Fitting a helical minibinder to a bacterial phosphoesterase

The surface that this binder covers on a bacterial phosphoesterase is made mostly of loops. One carries three consecutive arginines followed by a phenylalanine, a lysine and a leucine, putting positive charge beside hydrophobic side chains. Nearby lies a polar patch of histidines and asparagines.

The target sequence: MKIGIISDTHGLLRPEAIAALEGCEHIVHAGDIGSAEIVEQLKSIAPLHIVRGNNDMGATWADTLPDHLRFKLNGWQVLLVHDIADVPALLEEPSSDPVRLVVTGHSHKPCIEWRGERLYLNPGSAGRRRFKLPVTLALLDVQPASLESQLVQLLD

The starting design, an 86-residue minibinder: MTEFEQYFEEYFRKNFDKVFGKLVKEYDTPEERRKGLLEHVKRQMSDGDPNYKLTPYELKEAKRFVKVGLRAAKKEHGDFYEEKFQ

In silico complex, binder last:
Amino acid sequence: MKIGIISDTHGLLRPEAIAALEGCEHIVHAGDIGSAEIVEQLKSIAPLHIVRGNNDMGATWADTLPDHLRFKLNGWQVLLVHDIADVPALLEEPSSDPVRLVVTGHSHKPCIEWRGERLYLNPGSAGRRRFKLPVTLALLDVQPASLESQLVQLLD
Amino acid sequence: MTEFEQYFEEYFRKNFDKVFGKLVKEYDTPEERRKGLLEHVKRQMSDGDPNYKLTPYELKEAKRFVKVGLRAAKKEHGDFYEEKFQ
Repeated sequence: MKIGIISDTHGLLRPEAIAALEGCEHIVHAGDIGSAEIVEQLKSIAPLHIVRGNNDMGATWADTLPDHLRFKLNGWQVLLVHDIADVPALLEEPSSDPVRLVVTGHSHKPCIEWRGERLYLNPGSAGRRRFKLPVTLALLDVQPASLESQLVQLLD
Repeated sequence: MTEFEQYFEEYFRKNFDKVFGKLVKEYDTPEERRKGLLEHVKRQMSDGDPNYKLTPYELKEAKRFVKVGLRAAKKEHGDFYEEKFQ
């Protein structure tokens, strides 16, 4: 199962990001979306799992979007939330199905880190370059018994 | 301090002369230099795009990054900071 993970678009969905997301079976957006047009563009590519970021608050088009989301991808329980600082409280909520993948954004700093049997993933920002941070998204290959991830540079 | 703020502290250390050295050359007062630092941070957050308008949240973050930059200057170059930016 091929999954596209994108975040912090801030009103810009790059042609390079659209090209990288082609053929994904699901798309995950970790917030700071920036416009309703981006939501519709991503939905036209694949089923979309999406949360609000800090910069989406107060926008009427974002009022129906959640602040965090739990869902399954090929049997893997996913927690999606914009800011990693919120993760400890969200993991303490009762659940019979332990979270195996945590997806965040906010920092614009890409990170892929295993902590025990749980993957923590920040795809970085796919929008405008800020300071000297890379412009990226992540692609996952999610199998019932394995999860492979890679960062994709959108600009050189 | 957030992971994001840690990155900015390193950014200011690595780019000290290009950022703070330039501000000292361009402006005569600490107040002007602090304002110039804010303008530098705002340009870095917009990739220099004059058509991108920072949101109210991003403006708040820009001011926080100025504080991080001044803290980095004070920590690494205390005499320079006290003379030029205090």

All structures and binding effects here are computed, and none has been tested experimentally. Each candidate is made from the best design so far and compared with it.

The first candidate, E3S, replaces a glutamate in the binder's first helix that forms a salt bridge with the target's Lys109. It is predicted to bind about as strongly as the starting design, which stays in place. Serine only grazes Lys109, suggesting that the bridge contributes little.

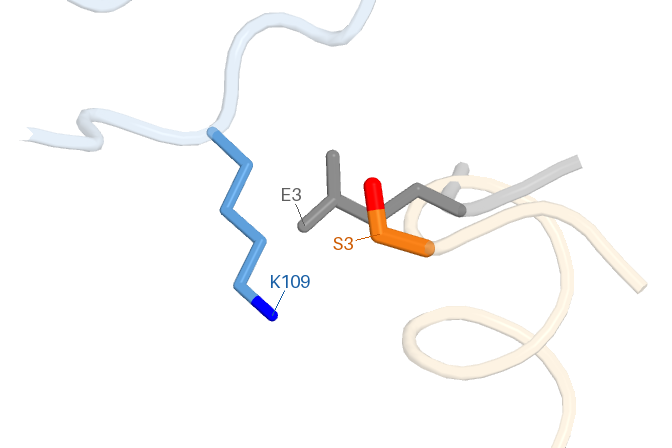
E3S beside the target's Lys109, with the old side chain gray, the new one orange and the target residue blue. Each close-up shows one of several predicted models, with close polar atoms joined by dashes; the text follows the consensus of the predictions, so the two can differ.

Y11D changes a first-helix tyrosine that rests against the target's Phe131. It makes the binder a worse partner in the prediction and is dropped. No reliable bound structure emerges, but a short, charged aspartate is plausibly a poor neighbor for a phenyl ring.

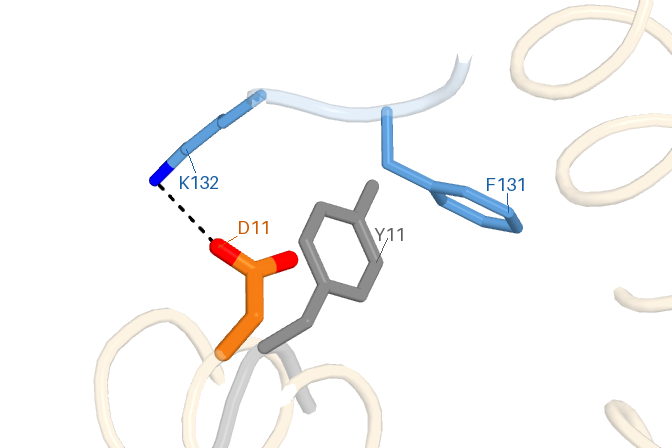
Y11D near the target's Phe131 and Lys132.

Y7K+Q44A+D49H alters three binder contacts: Tyr7 in the first helix with the target's Leu133, Gln44 in the second with Phe131, and the salt bridge from loop residue Asp49 to Arg128. The combination is expected to be highly detrimental to binding. Its placement is uncertain, though removing an acid and adding a lysine probably suits this positive surface badly.

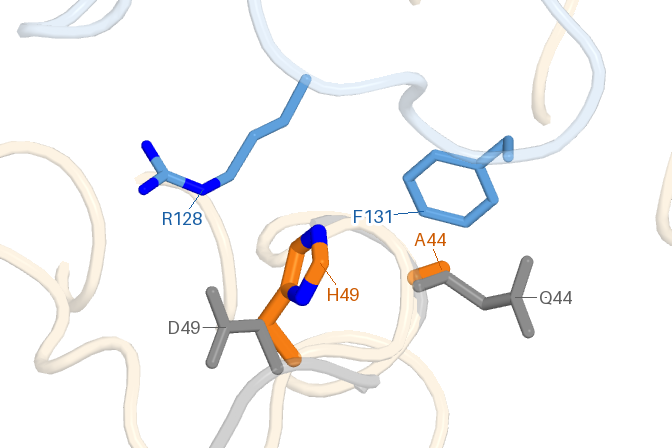
Q44A and D49H laid onto the earlier design's pose, with the target's Arg128 and Phe131.

F4Q+Y7V replaces two aromatics in the binder's first helix, Phe4 against the target's Ser107 and Tyr7 against its Leu133. Modeling suggests a large gain in affinity, and this becomes the best design so far. Gln4 hydrogen-bonds to the backbone of the target's His106, while Val7 nestles against Lys109 and Leu133. Lys109 switches its salt bridge from the binder's Glu3 to Glu10, and the binder's Tyr57 loses a hydrogen bond to the target's Asn54. Smaller side chains may seat the helix better, but neither substitution can be credited alone.

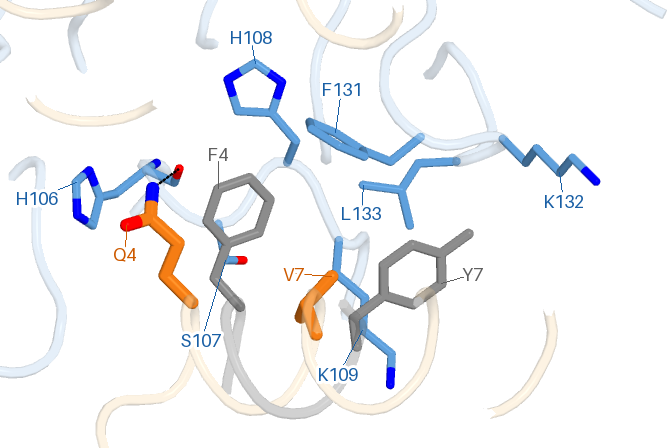
F4Q+Y7V among target residues including His106, Ser107, Lys109 and Leu133.

Y57T+E58Y falls in the binder's third helix. Tyr57 lies against the target's Asn54 and Asn55, while Glu58 touches Asn55, hydrogen-bonds to His10 and pairs with Arg130. According to the model, the change likely diminishes binding greatly. Thr57 no longer reaches Asn54, and Tyr58 keeps the His10 bond but forfeits the salt bridge. The binder's Glu61 picks up Arg130, apparently without making up for the losses.

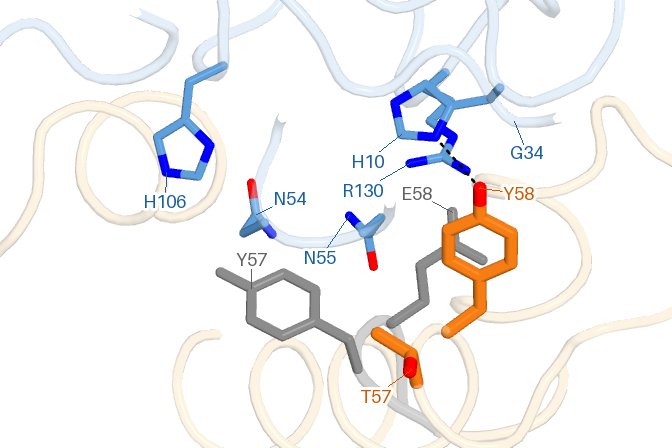
Y57T+E58Y with target residues including His10, Asn54, Asn55 and Arg130.

E3V+E10I+Y57I replaces the binder's Glu3, now against the target's Ile84 and Ser107, along with Glu10, paired with Lys109, and Tyr57, beside Asn54 and Asn55. The modeled binder appears to hold on far less tightly. Without a dependable pose the cause is unclear, although losing two acids could weaken attraction to a basic surface.

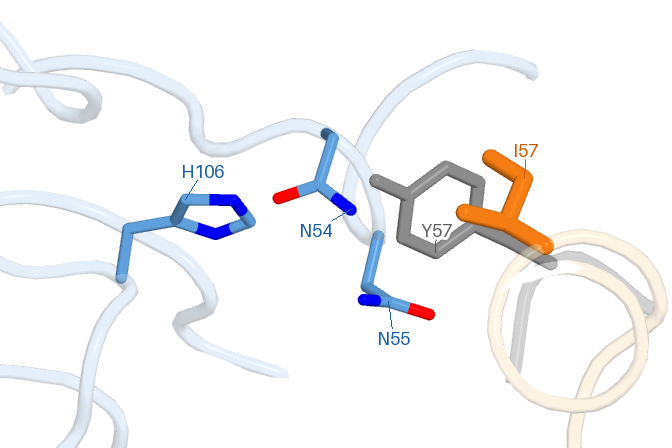
Y57I beside the target's Asn54, Asn55 and His106.

F8V shrinks a first-helix phenylalanine that contacts the target's Phe131. The variant is predicted to bind more strongly than the best design so far and takes its place. Valine still reaches Phe131, although the binder's Val41 loses touch with that ring and Glu10 loses its salt bridge. These contacts do not explain the gain; perhaps a smaller side chain eases crowding.

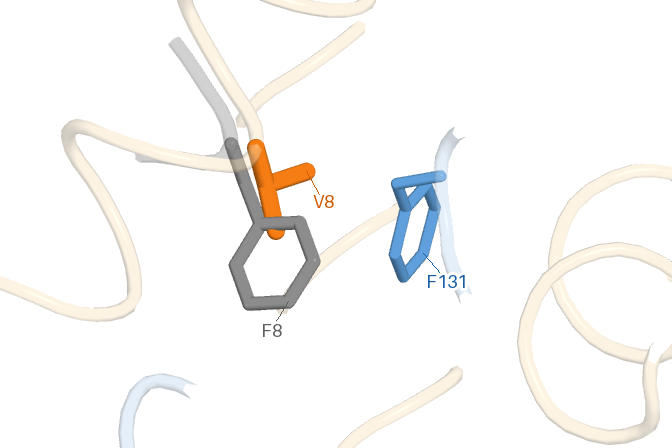
F8V next to the target's Phe131.

D47L changes a binder loop aspartate lying against the target's Arg129. Predicted binding becomes far worse. Leucine contacts Arg129 and Arg130 and makes a backbone-to-backbone hydrogen bond with Arg129, but the binder's Gln44 loses its bond to the Phe131 backbone. A negative charge among these arginines may be worth more than added contact.

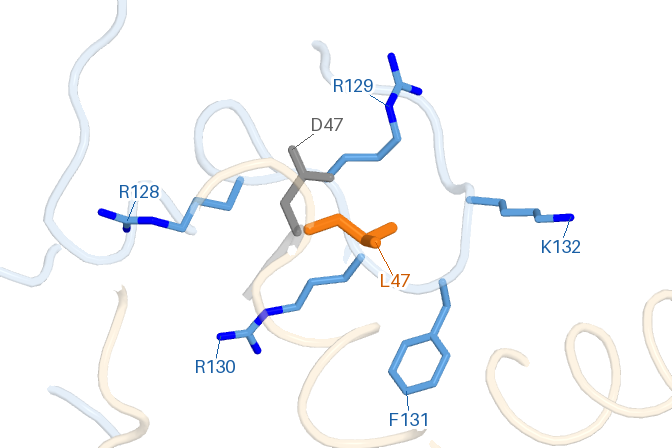
D47L along the target's stretch from Arg128 to Lys132.

Y11R+Y57F replaces two binder tyrosines, Tyr11 against the target's Phe131 and Lys132, and Tyr57 against its Asn54 and Asn55. The pair is expected to be very damaging to binding. The complex cannot be modeled with confidence, so repulsion between the new arginine and Lys132 is only a possibility, and the missing hydroxyl at position 57 may also matter.

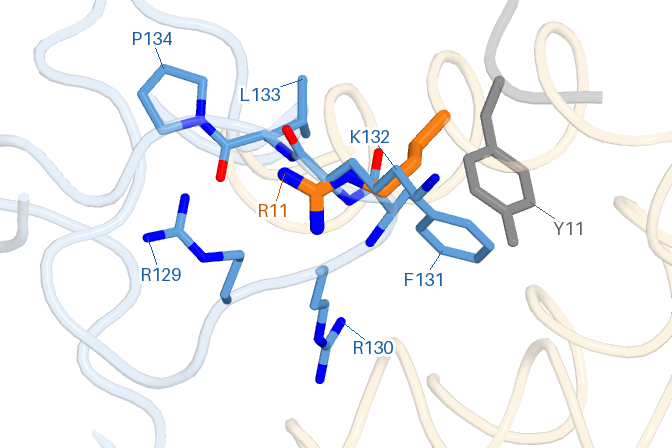
Y11R laid onto the earlier design's pose, with the target's Arg129 through Pro134.

Y11W+E58W changes the same Tyr11 together with the binder's Glu58, partner of the target's His10, Asn55 and Arg130. Modeling suggests a large loss of affinity. Trp11 keeps Phe131 but leaves Lys132, as does the binder's Asn15. Trp58 hydrogen-bonds to Asn55, yet the His10 hydrogen bond and Arg130 salt bridge vanish. Bulk seems a poor replacement for these polar interactions.

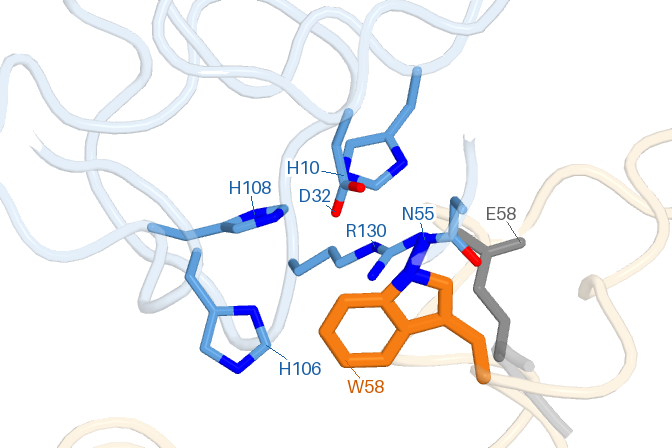
E58W among target residues including His10, Asn55 and Arg130.

V8I+N15Y+N51D alters the binder's Val8, against the target's Phe131, its first-helix Asn15, hydrogen-bonded to Lys132, and its loop residue Asn51, which has no lasting target contact. From what the model says, the set likely enhances binding, and all three are carried forward. Ile8 stays on Phe131, the binder's Val41 regains that ring, and Tyr15 lies along Lys132. Asp51 still has no steady partner, but its charge could help at a distance.

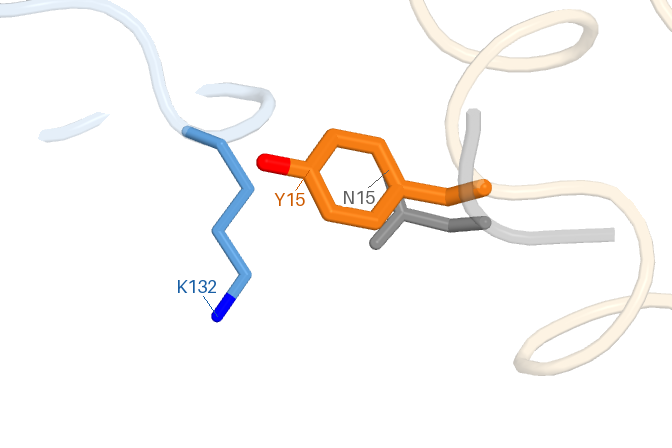
N15Y beside the target's Lys132.

I8V+Y15N+K18E reverses the changes facing the target's Phe131 and Lys132, and replaces the binder's first-helix Lys18, which makes no consistent contact. In the model, the binder appears to bind about as tightly, so nothing is carried forward. Asn15 recovers its hydrogen bond to Lys132 and Glu18 adds a salt bridge, which may be an equally good way to engage that lysine.

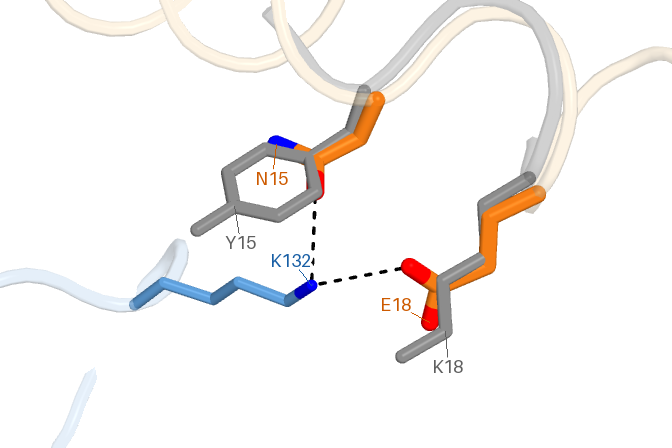
Y15N and K18E around the target's Lys132.

I8V alone trims the binder's isoleucine facing the target's Phe131. The variant is predicted to bind about as strongly as the best design so far, which keeps Ile8. Valine holds the contact while the binder's Val41 loses it. The earlier gain from V8I+N15Y+N51D therefore probably owes more to N15Y, N51D or both.

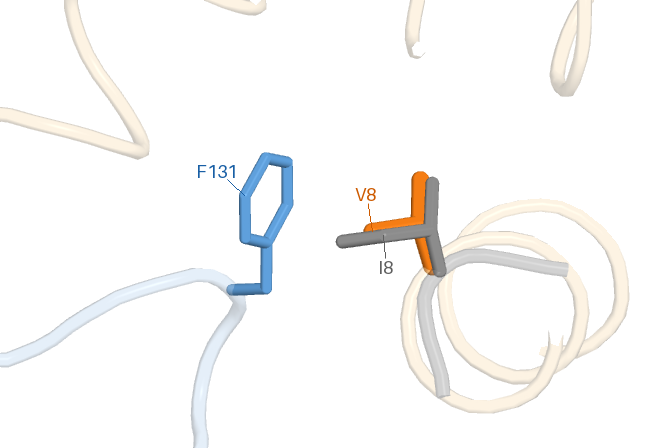
I8V next to the target's Phe131.

E3F+Y11N replaces the binder's Glu3, against the target's Ile84 and Ser107, and Tyr11, against Phe131 and Lys132. It makes computed binding far worse, leaving no trustworthy pose. Losing the tyrosine is a reasonable suspect given Y11D, though the new phenylalanine may contribute.

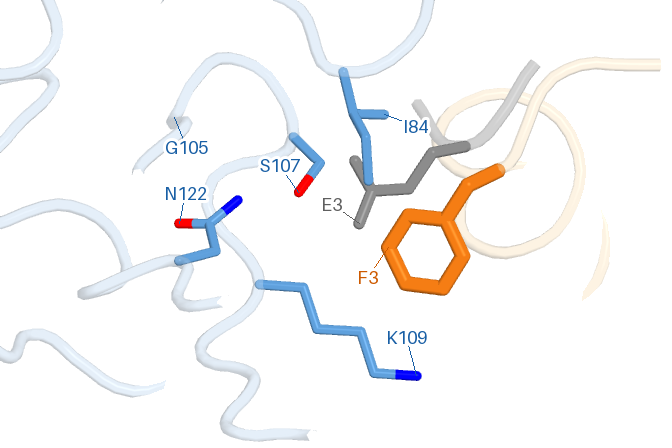
E3F laid onto the earlier design's pose, with target residues including Ile84, Ser107 and Lys109.

K18R+M45R+D49G changes the binder's unengaged Lys18, its second-helix Met45 and its Asp49. Met45 touches the target's Arg130 and Phe131 and makes a backbone hydrogen bond to Arg130, while Asp49 pairs with Arg128. The set is expected to be severely detrimental to binding. Its geometry is unresolved, but adding an arginine and removing an acid beside the target's arginines is probably unfavorable.

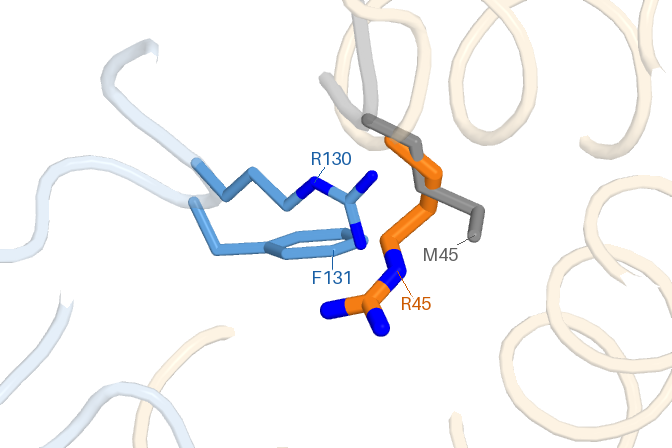
M45R laid onto the earlier design's pose, with the target's Arg130 and Phe131.

Q4S+V7Y+V41M alters the binder's Gln4, against the target's His106, Val7, against Lys109 and Leu133, and second-helix Val41, against Phe131. Modeling suggests that affinity falls sharply. Ser4 only brushes His106 and Ser107, Tyr7 spreads over Ser107, Phe131 and Leu133, and Met41 stays on Phe131. The binder's Glu3 also leaves the target's Ile84, so the added bulk may shift the first helix.

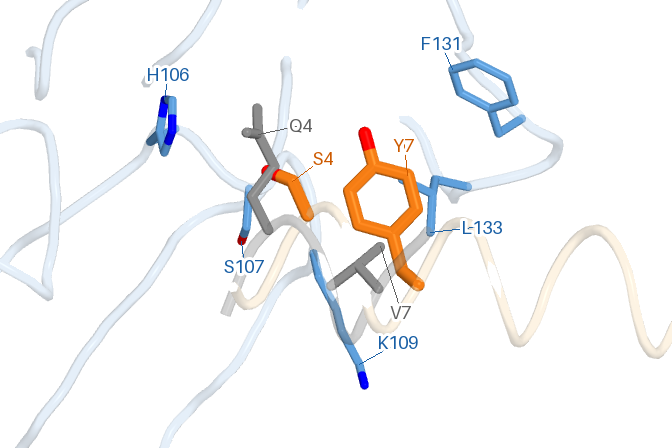
Q4S and V7Y with the target's His106, Ser107, Lys109, Phe131 and Leu133.

S46E+D47W replaces Ser46, which ends the binder's second helix and skims the target's Arg128, and Asp47, which rests against Arg129. The model indicates that this likely weakens binding a great deal. Glu46 finds no steady partner, while Trp47 stays against Arg129. As with D47L, losing the aspartate may be the problem, and an acid next door does not appear to compensate.

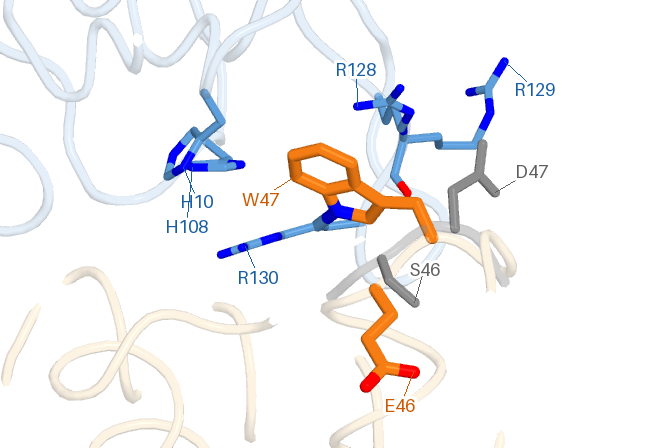
S46E+D47W near target residues including Arg128, Arg129 and Arg130.

Q44I+E58L+E61L makes three binder positions hydrophobic. Gln44 hydrogen-bonds to the backbone of the target's Phe131, Glu58 engages His10, Asn55 and Arg130, and third-helix Glu61 just reaches Asn55 and His106. The modeled binder appears to bind far less tightly and cannot be placed reliably. The new side chains can form neither hydrogen bonds nor salt bridges, which likely accounts for the loss.

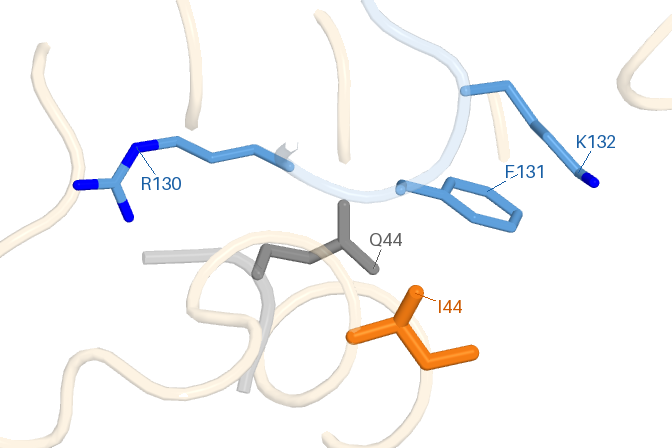
Q44I beside the target's Arg130, Phe131 and Lys132.

The best design overall comes from the V8I+N15Y+N51D candidate and differs from the start by F4Q+Y7V+F8I+N15Y+N51D. It is predicted to bind far better than the starting design, with a confidently modeled interface.

Its sequence: MTEQEQVIEEYFRKYFDKVFGKLVKEYDTPEERRKGLLEHVKRQMSDGDPDYKLTPYELKEAKRFVKVGLRAAKKEHGDFYEEKFQ

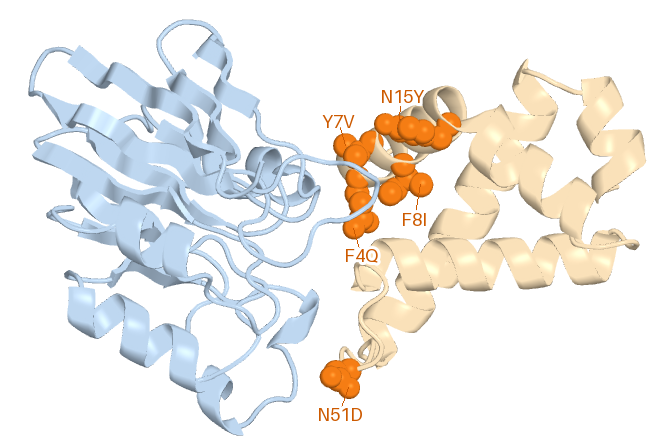
The whole final complex, with the target pale blue, the binder pale orange and the side chains that differ from the start as orange spheres.

The predictions favor a binder that surrounds the target's Phe131 with mostly hydrophobic side chains, here Ile8, Tyr11, Val41, Met45 and Phe65, while Gln44 bonds to its backbone. Binder position 8 does better with valine than phenylalanine, and isoleucine serves about as well as valine. Every candidate that replaces Tyr11 fares worse. Earlier in that helix, glutamine at 4 with valine at 7 is preferred to two aromatics, and position 3 tolerates serine. The target's Lys132 can be met by either Tyr15 or Asn15 with Glu18.

Around this core, the predictions favor acids facing the target's arginines: the binder's Asp49 at Arg128, Asp47 at Arg129 and Glu58 at Arg130 and His10. The binder's Tyr52 also covers Arg128, while Thr55 and Tyr57 meet the target's asparagines. Of those acids only Asp47 is changed alone, so the case for the others rests on combined substitutions. The modeled results argue against trading these acids for hydrophobic bulk, adding positive charge beside the basic loop, or crowding positions 4, 7 and 8 with large rings.